A phenylalanine, set among the aliphatic side chains of a helix, marks the binding site on the polymerase beta nucleotidyltransferase domain-containing protein from Cytophagales. The binder is a helical miniprotein of 94 residues. All structures and binding outcomes described here come from computation, and none has been tested by experiment.

Target sequence: MLQNLHSIWKKHKVQKVYLFGSYARNQQKPTSDIDFLIHHAHDFSLFDLINLQLDLEKELTINVDLISNDSVSKFLKDSINRDKILIYSQNEAFENIFSEQNKF

Starting design: SSQAEVRRVRRLMIKALRQGEGFNSLARAAAKRVGVEYTEEVEERLAETFFAAVDGIENDDEEFESVEDLAAFTNRKKAEIRADFERVARELRQ

Computed backbone of the complex, before any changes:
């Protein structure tokens, strides 16, 4: 499921993606939203975010909760920082290292 | 349908705004433009301004015929928020 999202992150020029919340804790229920924190450039518009949300909803069969580094609130950042797992980075060196570790 | 799409996009827009989307870049740009240090007090005051504006956007009765019209409305509202941020930041500079 999450591997299928790589082309969507790349299409939307997302810089980093973190999984957080119940899916990051492996405590999700059948009704749980999947929670993503994305990092984008400062010129990434509200409608760029909405278009990304729409692509994710089309690809996934579960509800998606999407927030970004342009969002507010220190208390949300503290909660996310406890749980978050980096799942995508546009940094090619990071992706190469991670991909090679998962090969057999 | 086209109207179903407009309503869905509006719901996503409101959800994103309620989560603070757009706040950080607007607030930091406003503080920088007026020359005020971006402290926790400044952030809190601008956040109050932002979410008051989001309340107004959510309660606005205007109906839109297209996603393009909704986008234009949203751009007008972001411009108003930017102006409000600069006004509030100037007040805090004193």
């Amino acid at each position: 499921m999450l591997q299928n999202l790589h082309s969507i992150w790349k299409k939307h020029k997302v810089q980093k993606v973190y999984l957080f919340g119940s899916y990051a804790r492996n405590q999700q229920k059948p009704t749980s939203d999947i929670d993503f924190l994305i990092h984008h450039a400062h010129d990434f518009s509200l409608f760029d975010l909405i278009n990304l949300q729409l692509d994710l909803e089309k690809e996934l069969t579960i509800n998606v909760d999407l927030i970004s580094n342009d969002s507010v609130s220190k208390f949300l950042k503290d909660s996310i920082n406890r749980d978050k797992i980096l799942i995508y980075s546009q940094n090619e060196a990071f992706e190469n290292i991670f991909s090679e570790q998962n090969k057999f | 349908s086209s109207q179903a799409e407009v309503r869905r996009v509006r719901r996503l827009m409101i959800k994103a705004l309620r989560q603070g989307e757009g706040f950080n870049s607007l607030a930091r740009a406003a503080a920088k433009r007026v020359g005020v240090e971006y402290t926790e007090e400044v952030e809190e005051r601008l956040a109050e301004t932002f979410f008051a504006a989001v309340d107004g956007i959510e309660n606005d009765d205007e109906e839109f015929e297209s996603v393009e019209d909704l986008a234009a409305f949203t751009n007008r509202k972001k411009a108003e928020i930017r102006a409000d941020f600069e006004r509030v930041a100037r007040e805090l500079r004193q």

That phenylalanine is the target's Phe47. In the starting model, the binder's first and fourth helices meet it and its hydrophobic neighbours, while the loop after the first helix runs past the target's Asp70. Mutations always refer to the binder.

## Mutant 1: F51W and T74F

F51W enlarges a ring that rests on the target's Val72, and T74F replaces a threonine that lies against Phe47. Predicted affinity falls. Trp51 finds no steady partner, Phe74 meets the target's Leu46 instead, and the binder's Arg8 and Val9 lose their packing. The added bulk may displace the first helix, though either mutation could be responsible.

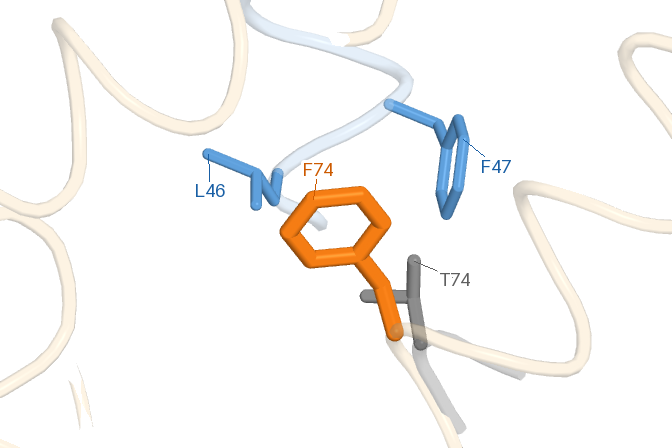
T74F beside the target's Leu46 and Phe47, with the old side chain in gray, the new one in orange and target residues in blue. Each close-up shows one of several predicted models, with close polar atoms joined by dashes; the discussion ignores those that don't recur across predictions.

## Mutant 2: L17Q and V67I

L17Q makes a polar residue of the leucine covering the target's Leu46, while V67I enlarges a valine that only grazes Phe47. The modelled interface deteriorates sharply, and the binder cannot be placed with confidence. An amide is probably a poor cover for Leu46, but V67I may contribute.

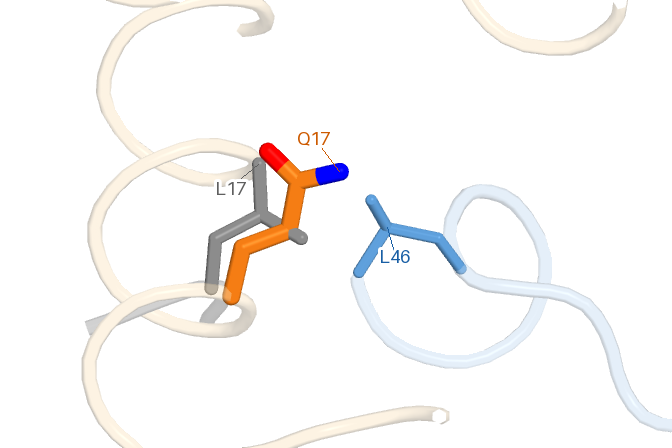
L17Q next to the target's Leu46.

## Mutant 3: L12Y and S25R

The binder's Leu12 nestles among the target's Ile50, Gln53 and Leu54, and Ser25 hydrogen-bonds to Asp70. With L12Y and S25R, predicted affinity falls steeply. No reliable binding mode emerges. Tyrosine may crowd the helical face, or arginine may disrupt the short-range bonding to Asp70 despite its complementary charge.

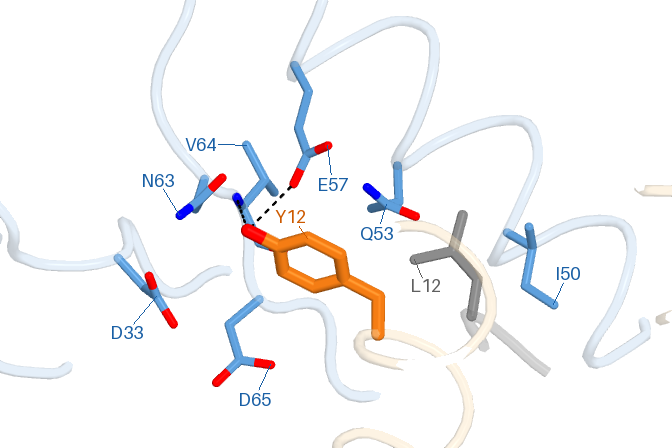
L12Y among target residues including Ile50, Gln53 and Glu57.

## Mutant 4: K15F and E21D

K15F removes a salt bridge to the target's Asp65. E21D shortens a loop glutamate that hydrogen-bonds to His40 and Ser68, leans on Leu46 and Leu49, and sits near the like-charged Asp70. The result is a large fall in predicted affinity, with no dependable model of the complex. Aspartate keeps the charge while offering less reach and less nonpolar surface, which could compound the loss of the salt bridge.

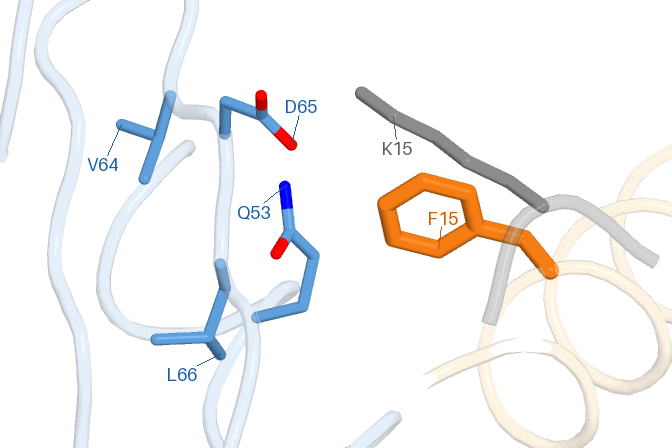
K15F, overlaid on the earlier design's pose, near the target's Gln53, Val64, Asp65 and Leu66.

## Mutant 5: L17G

L17G alone strips away the side chain that covers the target's Leu46. The modelled interface deteriorates severely, leaving the binder's position uncertain. As with glutamine, the likely cause is lost hydrophobic packing, and glycine may also weaken the helix.

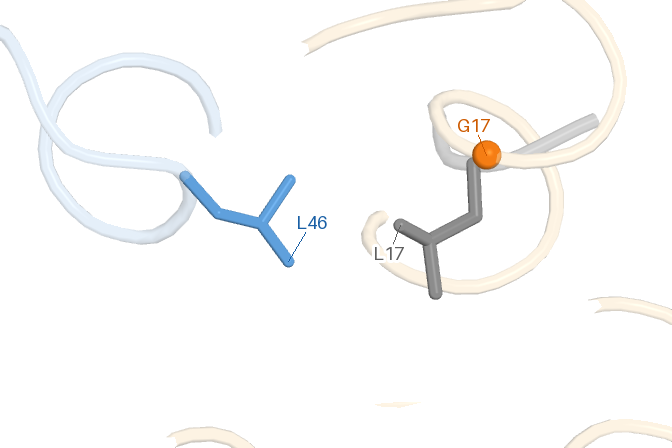
L17G, overlaid on the earlier design's pose, beside the target's Leu46.

## Mutant 6: V9H and K15R

V9H replaces a valine touching the target's Phe47 and Ile50, and K15R exchanges the basic residue paired with Asp65. Predicted affinity falls. Both new residues retain those contacts, while the binder's Val67 takes over from Thr74 against Phe47. The contacts do not explain the decline, although a polar imidazole may suit this hydrophobic patch less well than valine.

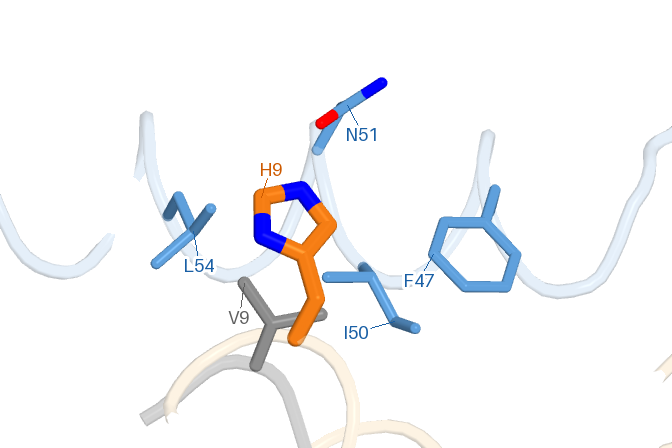
V9H near the target's Phe47, Ile50, Asn51 and Leu54.

## Mutant 7: E21R

E21R reverses the charge of the glutamate that bonds to the target's His40 and Ser68 and lies near Asp70. Predicted affinity drops sharply, and no convincing complex forms. Relieving repulsion from Asp70 is evidently insufficient. A long, positive side chain probably fits badly beside Leu46 and Leu49 and cannot reproduce the glutamate's hydrogen bonds.

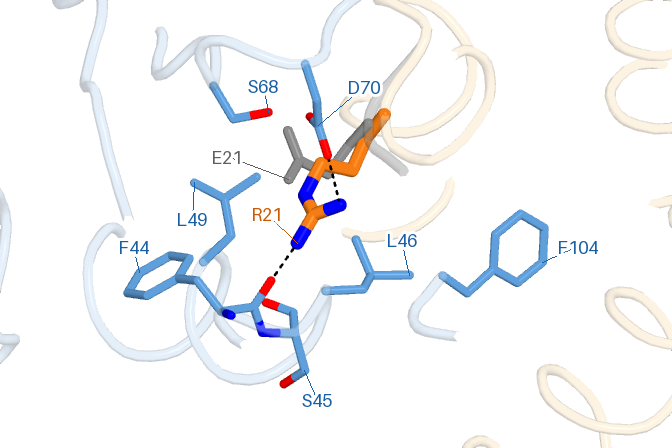
E21R with the target's Phe44, Leu46, Leu49, Ser68 and Asp70.

## Mutant 8: L12V and F51T

L12V shortens the leucine lying on the target's Ile50, Gln53 and Leu54, and F51T removes the ring on Val72. A severe deterioration of the modelled interface follows, with no trustworthy placement of the binder. Both mutations give up nonpolar surface and introduce beta-branched residues that are less suited to helices, so either could be the cause.

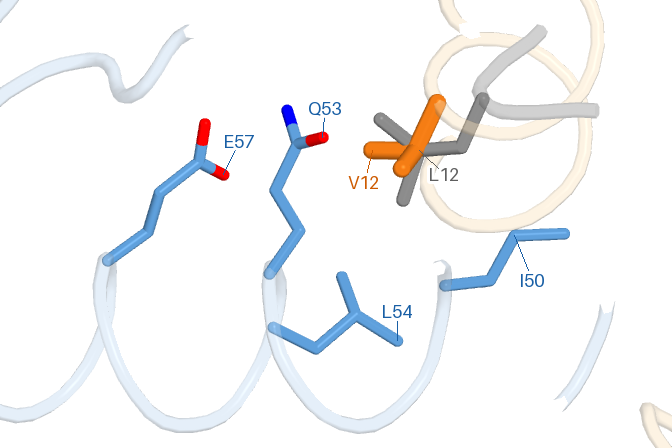
L12V facing the target's Ile50, Gln53, Leu54 and Glu57.

## Mutant 9: E21F

E21F puts an aromatic ring in place of the loop glutamate, with its bonds to the target's His40 and Ser68 and its packing on Leu46 and Leu49. Predicted affinity rises, making this the best design so far. Phe21 lies against Phe44, Ser45, Leu46, Leu49 and Ser68, although the binder's residues 22 to 24 lose their bonds to the Asp70 backbone made through their own main chain. The pocket appears to prefer hydrophobic filling to either charge, even at the cost of hydrogen bonds.

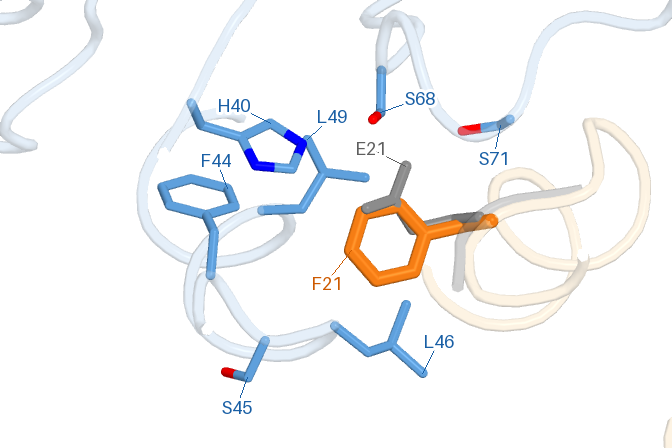
E21F among the target's His40, Phe44, Leu46, Leu49 and Ser68.

## Mutant 10: R8A and Q19S

On the E21F background, R8A removes packing on the target's Leu54 and a salt bridge to Glu57, while Q19S shortens a glutamine now bonded to Asp65. Predicted affinity holds steady, and neither mutation is kept. Ala8 has no lasting contact, Ser19 bonds through its backbone to Ser71, and the binder's Phe23 and Phe51 settle on Val72. The lost interactions may be minor, or these gains may offset them.

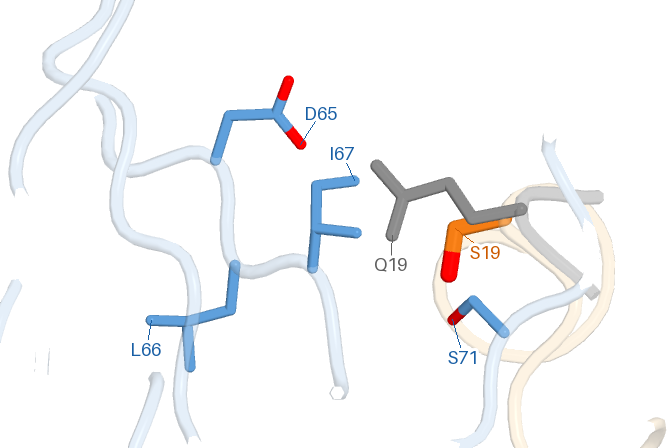
Q19S near the target's Asp65, Leu66, Ile67 and Ser71.

## Mutant 11: T74A and K78R

T74A trims the threonine on the target's Phe47, and K78R replaces a lysine with no stable target contact. The modelled interface improves, and both mutations join E21F in the best design so far. Ala74 still touches Phe47, Arg78 has no steady partner here, and the binder's Gln19 gains a backbone bond to Ser71. A small, helix-favouring residue may seat Phe47 better, consistent with the decline in the mutant carrying T74F, but neither mutation is tested alone.

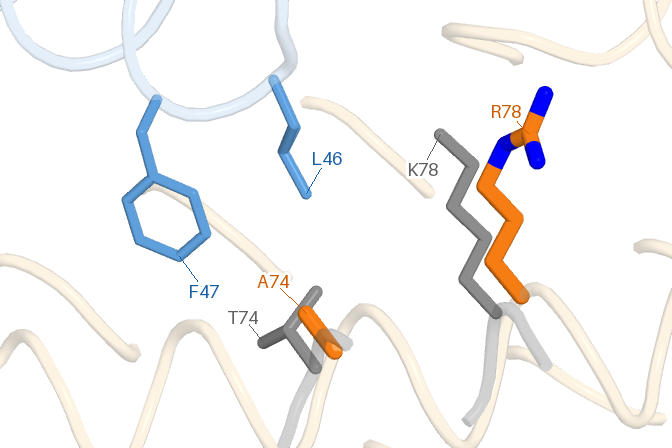
The T74A and K78R mutant, with the target's Leu46 and Phe47.

## Mutant 12: M13K and A71M

M13K introduces a charge where methionine covers the target's Leu46 and Ile50, and A71M lengthens an alanine facing Phe47. Predicted affinity falls relative to mutant 11. Lys13 keeps only Leu46, Met71 spreads over Leu46, Phe47 and Ile50, and the binder's Val9 and Val67 leave Phe47. Burying a charge may be costly, or Met71 may crowd its neighbours.

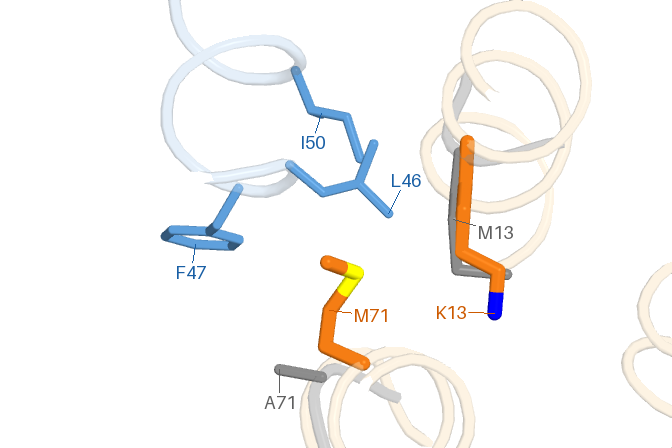
M13K and A71M around the target's Leu46, Phe47 and Ile50.

## Mutant 13: Q19N and A71E

Q19N shortens the glutamine bonded to the target's Asp65 and, through its backbone, Ser71. A71E replaces the alanine on Phe47. Together they raise predicted affinity, giving a new best design so far. Asn19 keeps both bonds, adds one to the Leu66 backbone and rests on Ile67. Glu71 still touches Phe47, now joined by the binder's Met13. The shorter amide plausibly matches the target's strand better, though the gain cannot be assigned to it alone.

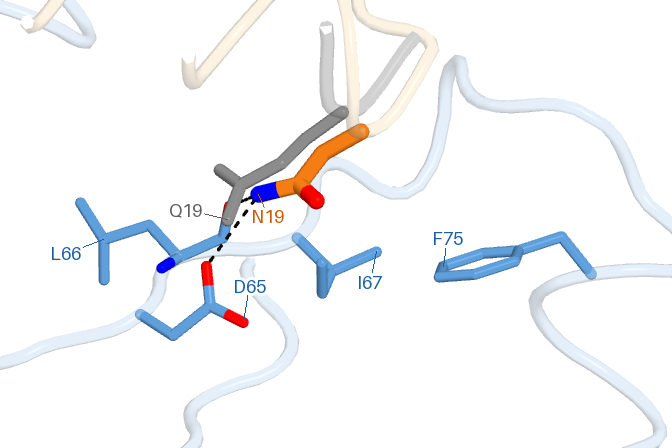
Q19N beside the target's Asp65, Leu66, Ile67 and Phe75.

## Mutant 14: K15R

The binder's Lys15 now bonds to the backbone of the target's Val64 and lies against Asp65. With K15R alone, the modelled interface is essentially unchanged, and lysine stays. Arg15 keeps the Val64 bond but not the packing, suggesting that either basic residue serves. This also makes V9H the likelier cause of the decline in mutant 6, albeit on a different background.

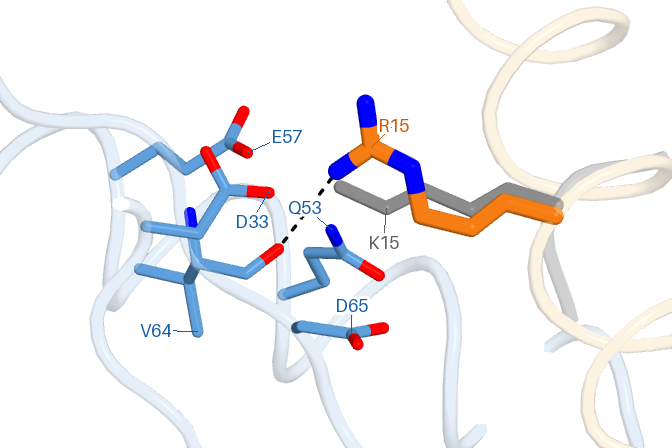
K15R near the target's Asp33, Val64 and Asp65.

## Mutant 15: L17W and F21M

L17W enlarges the leucine touching the target's Leu46 and, by now, Phe104, while F21M replaces the ring in the pocket between Phe44 and Ser68. Predicted affinity barely moves, and the pair is not carried forward. Trp17 keeps Leu46 but not Phe104, and Met21 keeps the pocket contacts apart from Ser68. Both positions seem to depend more on hydrophobic bulk than on an exact shape.

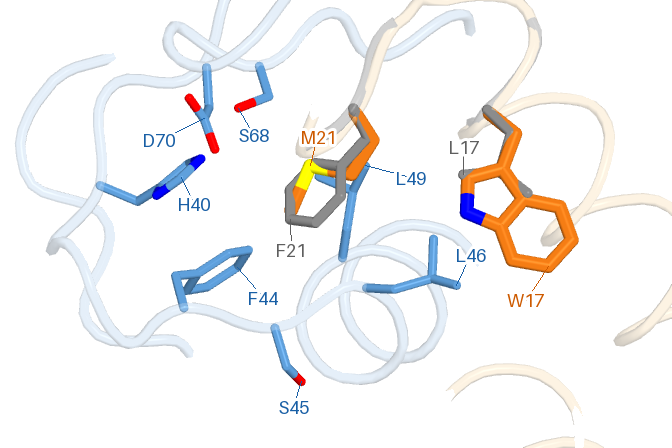
F21M and L17W with the target's Phe44, Leu46, Leu49 and Ser68.

## Mutant 16: G22A and E43G

G22A adds a methyl group where the loop shares a backbone hydrogen bond with the target's Asp70, and E43G removes a glutamate that just brushes Lys74. The modelled interface stays about level, so neither is adopted. Ala22 only skims Asp70 and Gly43 has no steady contact. New interactions elsewhere, from the binder's Lys15 to Asp33 and Asn24 to the Ser71 backbone, may compensate.

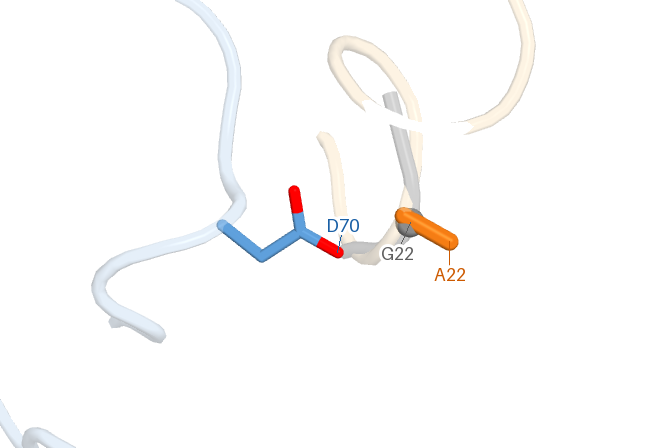
G22A beside the target's Asp70.

## The final design

The best design overall is mutant 13, carrying Q19N, E21F, A71E, T74A and K78R. Its predicted affinity is far above that of the start, and its interface is modelled with confidence.

Final sequence: SSQAEVRRVRRLMIKALRNGFGFNSLARAAAKRVGVEYTEEVEERLAETFFAAVDGIENDDEEFESVEDLEAFANRKRAEIRADFERVARELRQ

In the final model, the target's tail, from Gln101 to Phe104, also lies against the binder's Leu26, Asn75, Arg78 and Ile81. Arg78 showed no steady contact when introduced, so its role remains uncertain.

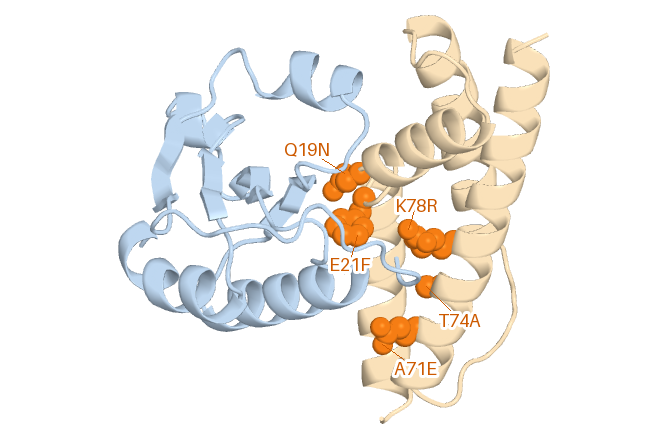
The final complex, with the target in pale blue, the binder in pale orange and side chains that differ from the start as orange spheres.

## What the target wants

The predictions favour hydrophobic cover over the target's Leu46, Phe47, Ile50 and Leu54, supplied by the binder's Val9, Leu12, Met13 and Leu17, with Val67 and Leu70 beside Phe47. The clearest evidence concerns positions 17 and 21, where large nonpolar side chains do best: leucine or tryptophan at 17, and phenylalanine or methionine at 21, in the pocket lined by Phe44, Leu46 and Leu49.

Around this core, the models favour a basic residue at 15, asparagine at 19 along the target's strand, main-chain and Ser25 bonds to Asp70, and Phe51 on Val72. Alanine at 74 and glutamate at 71 also fare well, though only paired mutations support the choices at 19, 71 and 74. The predictions argue most directly against glycine at 17 and arginine at 21. Less certainly, they discourage polar or charged residues at 9, 13 and 17, resizing Leu12 or Phe51, and a bulky ring at 74.